# Substitutions in a minibinder against a Caloramator glycosyltransferase

The starting design was a 63-residue minibinder, modelled against a helix-and-loop surface of a Caloramator glycosyltransferase. All structures and binding effects described here were predicted by computation, not measured.

Target sequence: MDAFILMTRVPIEGETKTRLIGKLSEKECANLQFNFLKDIISLFDYIKNYADIFITYTPEEKFKIIEDIIPSYVVSFPQKGIGLGERMKYAFEYVLSKNYDRVILMGSDIPMVKYNHIIDAFKALYNNDVVIGPTFDGGYYLLGMKRVYRNLFDDVIKWGGESVFERTISIAKNNNLSVKVAEKNRDIDTYEDLSYLAENISNCKKEGQPYPYNTGKFLEKIGVI

Starting binder: MDPLAELDLDDPADRAAALEKLQAFLRAHGIDPDNREAMRRYVREQPGWLPPSFIDFMRRYVL

Computed backbone of the complex, before any changes:
């Protein structure tokens, strides 16, 4: 039995997408993330036949902000731990303790994610110990495992040199784990990232290609598209 | 496993439910469900973002 975990911060004015504040208002930054969630959650009806679906969120006391967009078949639980590594480790431990064979964890900052990115990650875990989906900024948006490999979640330190993605691959190799690298996706953090997203959505719309619909409507509403 | 796995497409009610699921999926991706030219393109190209059962449903029951 397979499980999918969406890992997200709750969108909060002044605390969400803070690198975009000044280009966008605090409210627009929070609404941007909220629309990312709506688009990713819109995929859940098509994934639920393959995997049980979980959302892990932070902060715990703000769950009500996102509660109404979460389908009733989704199990929600708060994130626990000081840093991102501990929070991911806790999420995997929580879900794997429920007797799942394969678990995929994905971030919420990748609005261009598609159905096949998720399904192909589960397929990769049939023949690999780990699947990892890189981002352009040297991190990853997706991680899949069949049991918890605690060393993969050691603290991320911001130095010049090895990226978080490269370090994670190195740790997996040093532990004799087979790894499948999934398709690269763009995290939306900076205004440059937002500009790439806006251009991609505009092109997809013109060409009849898929795009995150709620995000696209929101960006048109605020004049970015 | 696919989004239509629990439906019997020989049953007219289940075909209607399958159509609704397809239309909701297309709208969630910004695709007009009435755009038959786009759907013909999807059947030809077999794009990975679109579940194979939806592509087969389009070919057999929509186009």
């Amino acid at each position: 039995m397979d499980a999918f975990i969406l890992m997200t911060r709750v969108p909060i004015e002044g605390e969400t997408k803070t690198r975009l504040i000044g280009k966008l208002s605090e409210k627009e930054c929070a609404n941007l993330q909220f629309n990312f969630l709506k688009d990713i959650i819109s995929l859940f009806d098509y994934i639920k036949n393959y995997a049980d679906i979980f959302i892990t969120y932070t902060p715990e006391e703000k769950f009500k902000i996102i509660e109404d967009i979460i389908p009733s078949y989704v199990v929600s639980f708060p994130q626990k731990g000081i840093g991102l590594g501990e929070r991911m480790k806790y999420a995997f431990e929580y879900v794997l303790s429920k007797n799942y064979d394969r678990v995929i964890l994905m971030g919420s900052d990748i609005p261009m994610v598609k159905y096949n990115h998720i399904i192909d990650a589960f397929k990769a875990l049939y023949n690999n110990d780990v699947v990892i989906g890189p981002t352009f900024d040297g991190g990853y948006y997706l991680l899949g495992m069949k049991r918890v490999y605690r060393n993969l979640f050691d603290d991320v330190i911001k130095w010049g040199g090895e990226s978080v993605f490269e370090r994670t691959i190195s740790i997996a190799k040093n532990n004799n784990l087979s790894v499948k690298v999934a398709e690269k996706n763009r995290d939306i953090d900076t205004y440059e990232d937002l500009s790439y997203l806006a251009e991609n959505i505009s092109n997809c719309k013109k060409e009849g290609q898929p795009y995150p619909y709620n995000t696209g409507k929101f960006l048109e509403k605020i004049g970015v598209i | 496993m696919d989004p239509l796995a629990e439906l019997d497409l020989d049953d007219p009610a289940d075909r209607a439910a399958a159509l609704e699921k397809l239309q909701a999926f297309l709208r969630a991706h910004g695709i007009d469900p009435d755009n038959r030219e786009a759907m013909r393109r999807y059947v030809r190209e077999q794009p990975g973002w679109l579940p194979p059962s939806f592509i087969d449903f389009m070919r057999r029951y929509v186009l």

The binder's N-terminal loop lay against target Asn49 and Tyr50, while Phe25 in helix 1 and Phe54 in helix 3 packed on target Tyr46. Binder His29, Trp49 and Pro51 met the target's Lys114–Asn116 stretch. Binder Ile31, Arg41 and Tyr42 reached the target's Glu207–Gln209 segment.

Each trial was built on and compared with the reference, the best design so far, initially this one.

## Trial 1: H29Y and W49L

Binder His29 and Trp49 both packed on target Lys114 and Pro210, and their backbones hydrogen-bonded to target Tyr211 and Asn116, respectively. The predicted effect of replacing them was strongly negative. No reliable pose emerged, perhaps because tyrosine crowded this shared patch or leucine covered too little of it.

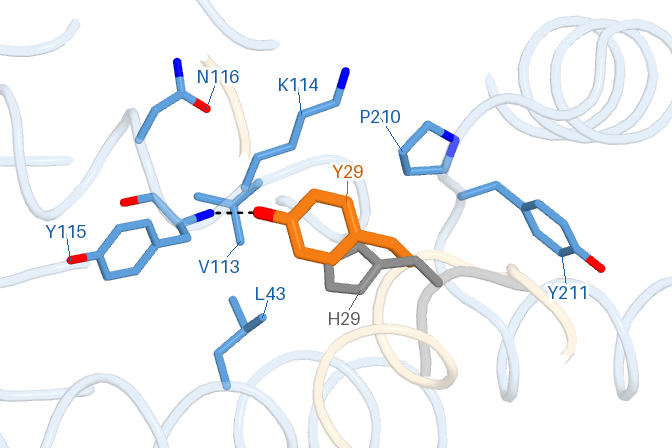
H29Y near target Lys114, Pro210 and Tyr211, with the old side chain gray, the new one orange and target residues blue. Here and below, any dashes link polar atoms that lie close in one sampled model; some don't hold up in repeat predictions, and the text doesn't count them.

## Trial 2: M1F and F54M

Binder Met1 rested on target Asn49 and Tyr50, and Phe54 on target Tyr46. The variant was a poorer predicted binder, and its placement was uncertain. Giving up ring-to-ring packing on Tyr46 may have hurt, although the bulkier N-terminus could also have been responsible.

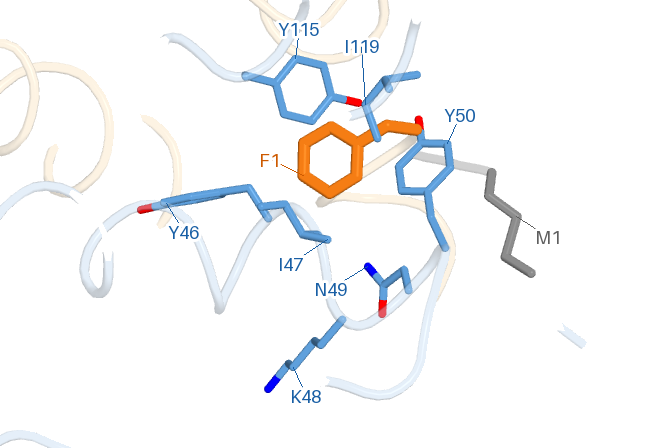
M1F overlaid on the reference pose, near target Asn49 and Tyr50.

## Trial 3: G30E and F54L

Binder Gly30, in the loop after helix 1, grazed target Tyr211 and Tyr213, while Phe54 leaned on target Tyr46. Together the substitutions had a large negative predicted effect, leaving no trustworthy pose. The loop may have needed glycine's backbone freedom, or Tyr46 its aromatic partner.

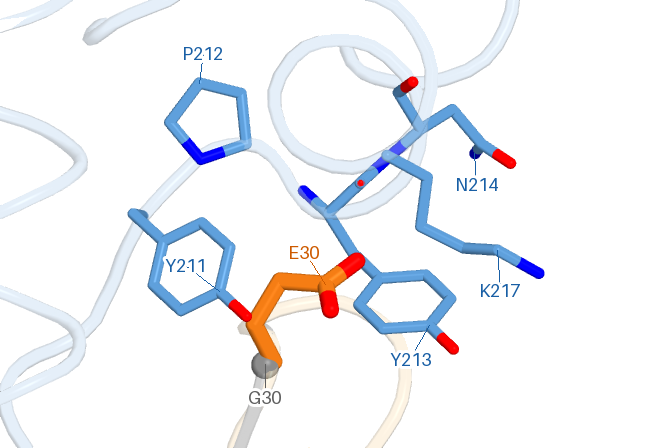
G30E overlaid on the reference pose, near target Tyr211 and Tyr213.

## Trial 4: D2Y and P51F

The backbone of binder Asp2 hydrogen-bonded to target Asn49, and Pro51 sat against target Tyr115. A much poorer predicted binder resulted, with no dependable placement. Proline both stiffens a loop and offers a compact packing surface, and phenylalanine may have spoiled either role, though D2Y could share the blame.

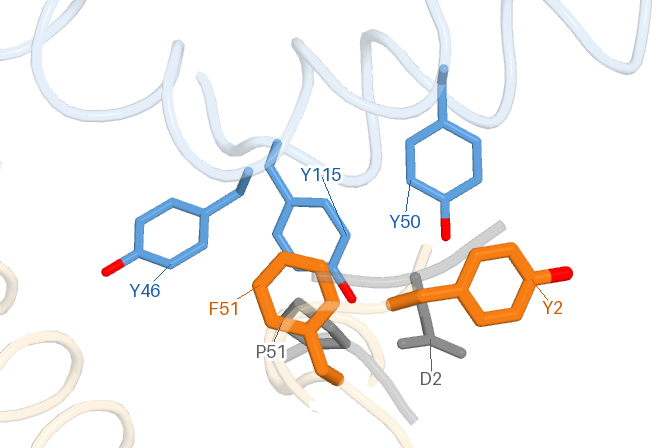
P51F and D2Y with target Tyr46, Tyr50 and Tyr115.

## Trial 5: A24F, W49E and P51V

Binder Ala24 brushed target Tyr46, Trp49 covered target Lys114 and Pro210, and Pro51 met target Tyr115. The predicted effect was heavily negative, and the binding geometry was left unresolved. Glutamate might pair with a lysine, but it probably could not replace tryptophan's broad nonpolar face. The other substitutions may also have contributed.

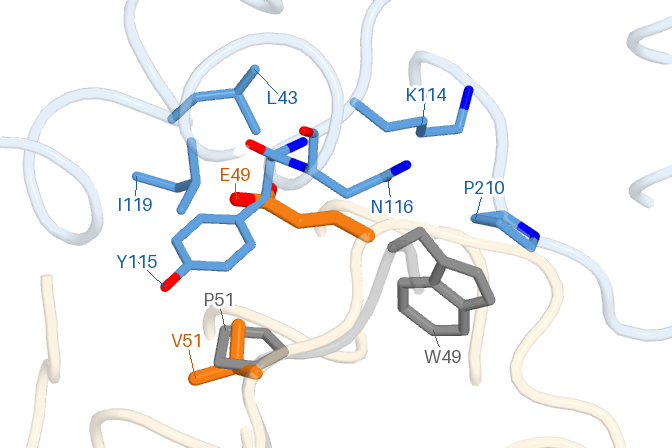
W49E and P51V overlaid on the reference pose, near target Lys114, Tyr115 and Pro210.

## Trial 6: P3D and H29M

Binder Pro3 lightly touched target Tyr46 and Asn49, while His29 lay against target Lys114 and Pro210. This pair made a far poorer predicted binder that could not be placed with confidence. Trading rings for more mobile residues may have loosened either site.

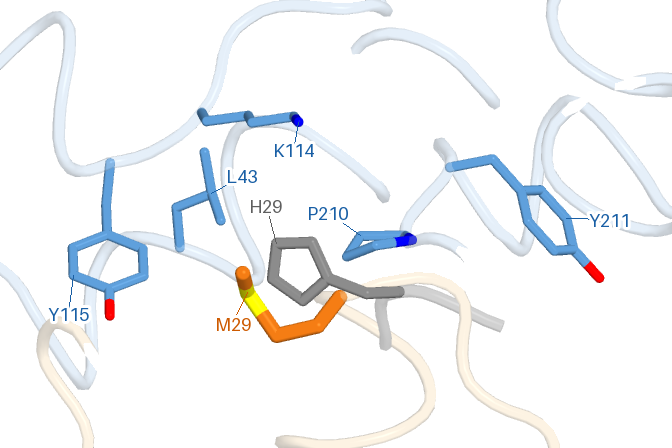
H29M with target Lys114, Pro210 and Tyr211.

## Trial 7: P3L, F25H and R27E

Binder Phe25 packed on target Tyr46 and hydrogen-bonded to it through its backbone. Binder Pro3 skimmed target Tyr46 and Asn49, and Arg27 skimmed target Tyr213. The predicted effect was sharply negative, with no credible pose. Histidine, smaller and more polar than phenylalanine, may have suited Tyr46 poorly, but it was not tested alone.

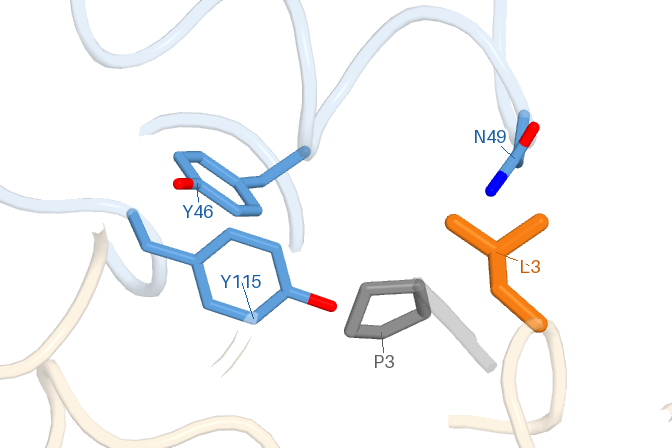
P3L overlaid on the reference pose, near target Tyr46, Asn49 and Tyr115.

## Trial 8: M1Y and P51F

Binder Met1 packed on target Asn49 and Tyr50, and Pro51 on target Tyr115. Making both aromatic gave a poorer predicted binder of uncertain orientation. The nearby target tyrosines might seem to invite more rings, but there may have been no room for them.

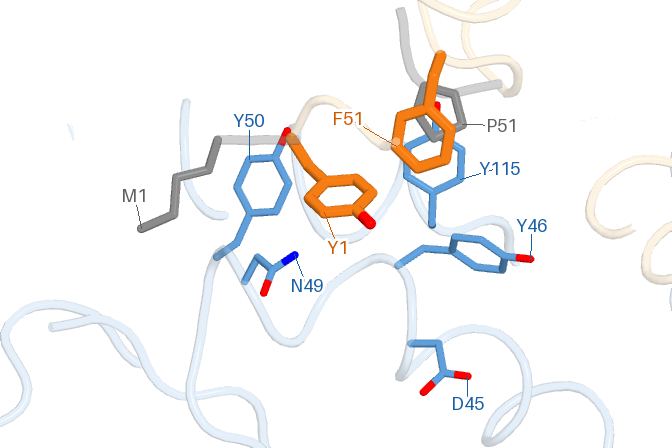
M1Y and P51F with target Asn49, Tyr50 and Tyr115.

## Trial 9: R27M and P51I

Binder Arg27 lay at the fringe of target Tyr213, while Pro51 pressed on target Tyr115. The predicted effect was large and negative, and no pose was convincing. Isoleucine kept position 51 nonpolar, so the loss of proline's backbone constraint was one possible cause, alongside the lost arginine.

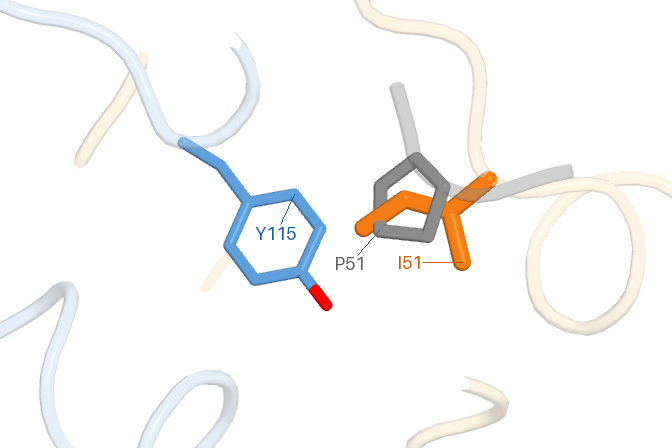
P51I beside target Tyr115.

## Trial 10: R27Q and P51M

The same binder positions, facing target Tyr213 and Tyr115, received glutamine and methionine. The result was a poorer predicted binder, again without a reliable pose. Flexible methionine would likewise have failed to hold the loop as proline did, although R27Q's share was unknown.

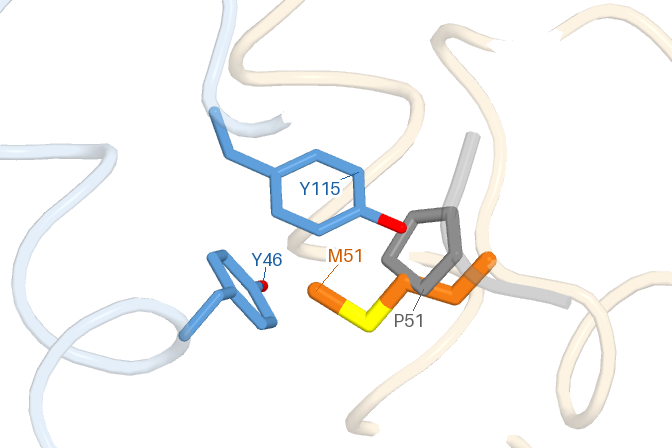
P51M with target Tyr46 and Tyr115.

## Trial 11: F25L and H29M

Binder Phe25 and His29, a helical turn apart, rested on target Tyr46 and on target Lys114 and Pro210, respectively. Replacing both had a strongly negative predicted effect and left the placement in doubt. Flat rings probably fitted this surface better than aliphatic chains.

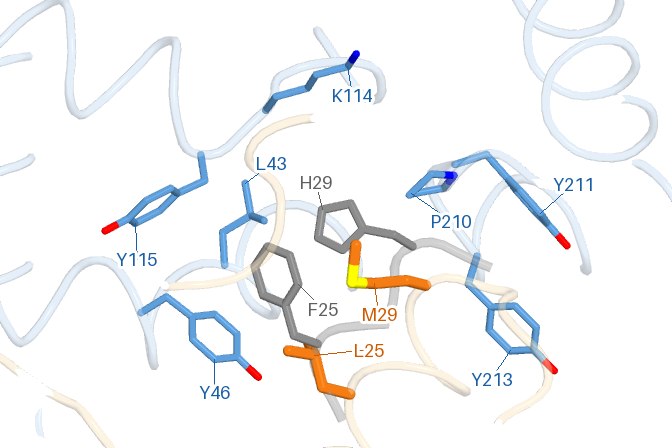
H29M and F25L with target Tyr46, Lys114, Pro210 and Tyr211.

## Trial 12: A5S and L7F

Binder Ala5 and Leu7, in the N-terminal loop, had no lasting contact with the target. The variant was a much better predicted binder and became the reference, carrying both substitutions forward.

Ser5 just reached target Asn49, while Phe7 remained off the interface. Binder Lys21 gained packing on target Tyr46, and Ile31 lost its packing on target Gly208. These modest changes did not fully explain the gain. Serine's hydroxyl may have suited the asparagine, or phenylalanine may have steadied the binder's own fold.

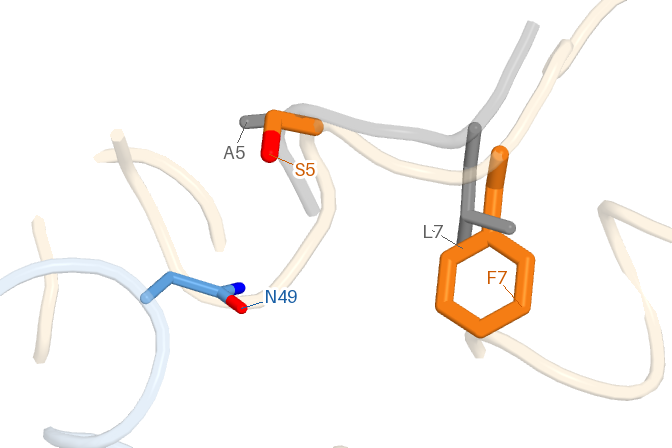
A5S and L7F with target Asn49.

## Trial 13: A24D, I31S and F54M

Binder Ala24 grazed target Tyr46, Ile31 packed on target Gln209, and Phe54 packed on target Tyr46. The predicted effect was strongly negative.

Asp24 made no stable contact, Ser31 hydrogen-bonded to the backbone of target Gly208, and Met54 still reached Tyr46. Binder Tyr42, Gly48 and Trp49 gained contacts with target Pro210, Asn116 and Met112, respectively. However, the backbone hydrogen bonds from binder Phe25 to target Tyr46 and from binder Ala28 to target Tyr213 disappeared, suggesting that helix 1 sat less well.

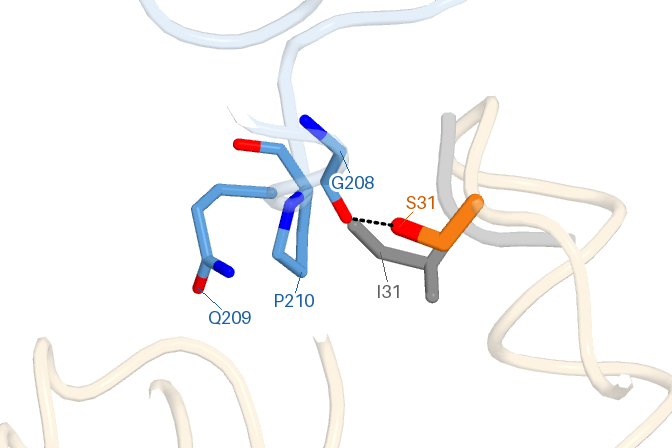
I31S with target Gly208, Gln209 and Pro210.

## Trial 14: Q23E and P51D

Binder Gln23 had no persistent target contact, whereas Pro51 lay on target Tyr115. The substitutions produced a far poorer predicted binder.

Glu23 stayed clear of the target. Asp51 kept the packing and hydrogen-bonded to target Tyr50 and Tyr115. Binder Arg41 gained a salt bridge with target Glu207, and Ile31 packed on target Pro210, but Ala28 lost its backbone bond to target Tyr213. The added polar contacts perhaps could not repay the cost of desolvating aspartate and losing proline's rigidity.

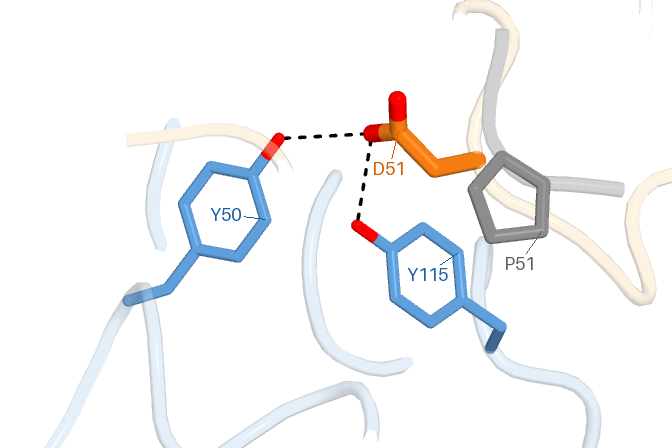
P51D with target Tyr50 and Tyr115.

## Trial 15: K21R, A24W and Y42F

Binder Lys21 packed on target Tyr46 and hydrogen-bonded to it through its backbone. Binder Ala24 brushed that tyrosine, and Tyr42 brushed target Gly208. The predicted effect was severely negative, and no pose could be trusted. Tryptophan may have crowded Tyr46, though the arginine or the missing hydroxyl could also have mattered.

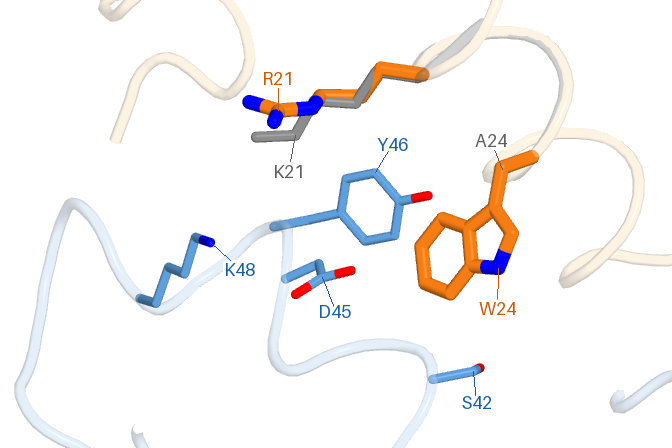
K21R and A24W overlaid on the reference pose, near target Asp45 and Tyr46.

## Trial 16: E20A, R36P and A38L

Binder Glu20 in helix 1 and Arg36 and Ala38 in helix 2 all lacked regular contact with the target. Their combined predicted effect was strongly positive, and all three substitutions entered the reference.

Leu38 packed on target Gly208, binder Ile31 regained its contact there, and Arg41 hydrogen-bonded to the backbone of target Glu207. Glycine leaves its backbone accessible, so leucine plausibly filled the space beside it. Ala20 and Pro36 stayed off the target but may have stabilized their helices, since alanine favors helices and proline suits their first turn.

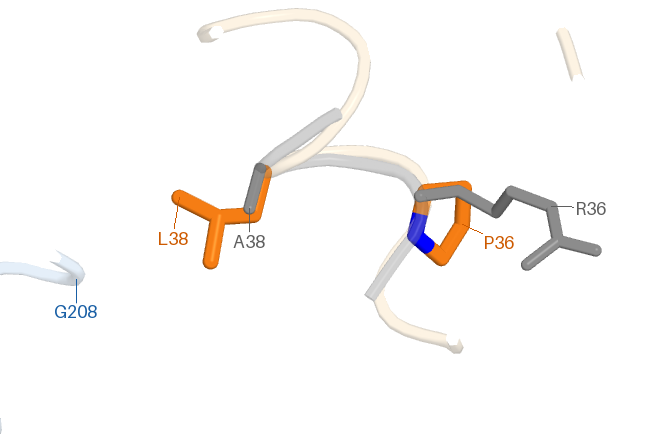
A38L and R36P with target Gly208.

## Trial 17: D2E and L38V

The backbone of binder Asp2 bonded to target Asn49, and Leu38 rested on target Gly208. The variant was a much poorer predicted binder.

Glu2 kept the backbone bond and added a hydrogen bond to target Tyr50. Val38 no longer reached the target, and the contacts of binder Ile31 with Gly208 and Arg41 with the Glu207 backbone were lost too. Valine, like the original alanine, was probably too short, although D2E was not tested separately.

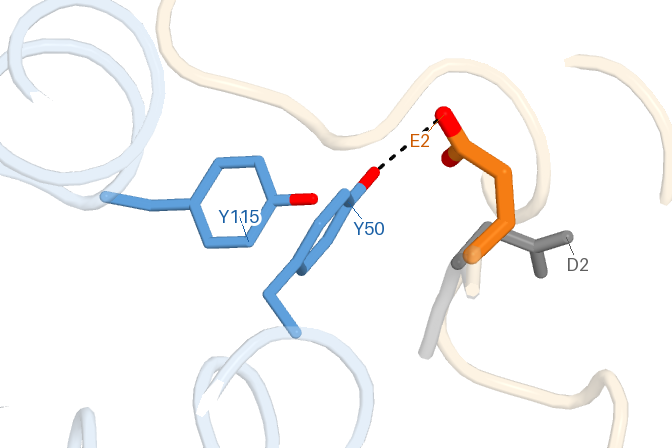
D2E with target Tyr50 and Tyr115.

## The final design and what the target wants

The best design came from trial 16 and carried A5S, L7F, E20A, R36P and A38L. It was a far better predicted binder than the start, with a confidently modelled interface in which binder Ser5 hydrogen-bonded to target Asn49.

Final binder: MDPLSEFDLDDPADRAAALAKLQAFLRAHGIDPDNPELMRRYVREQPGWLPPSFIDFMRRYVL

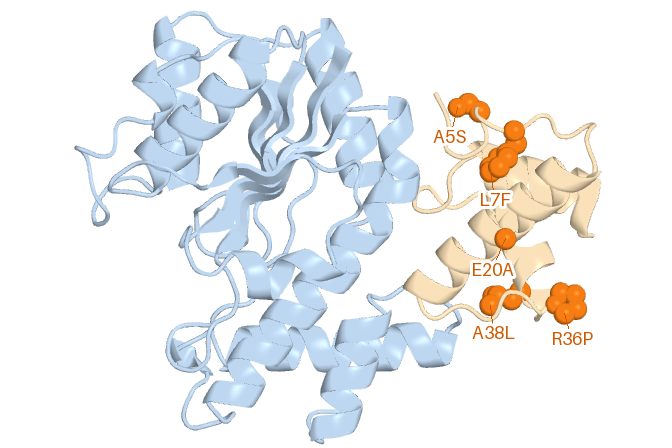
The final complex, with the target pale blue, the binder pale orange and side chains that differ from the start as orange spheres.

The predictions favored keeping rings at the center of the interface: binder Phe25 and Phe54 on target Tyr46, Pro3 and Pro51 on target Tyr115, and His29 and Trp49 on target Pro210. Binder Lys21 added packing on Tyr46, while the Ala28 and His29 backbones bonded to target Tyr213 and Tyr211.

At the edges, they favored a small polar side chain at binder position 5, facing target Asn49. Around target Gly208, they favored nonpolar side chains with enough reach, Ile31 and Leu38, supported by hydrogen bonds from binder Arg41 and Tyr42 to the target backbone.

They disfavored variants that replaced the central rings, put bulk or charge at binder position 24, or shortened Leu38, even when new hydrogen bonds formed. Both predicted gains came from positions that had no stable target contact beforehand. Because substitutions always came in groups, these preferences for individual positions remain inferences.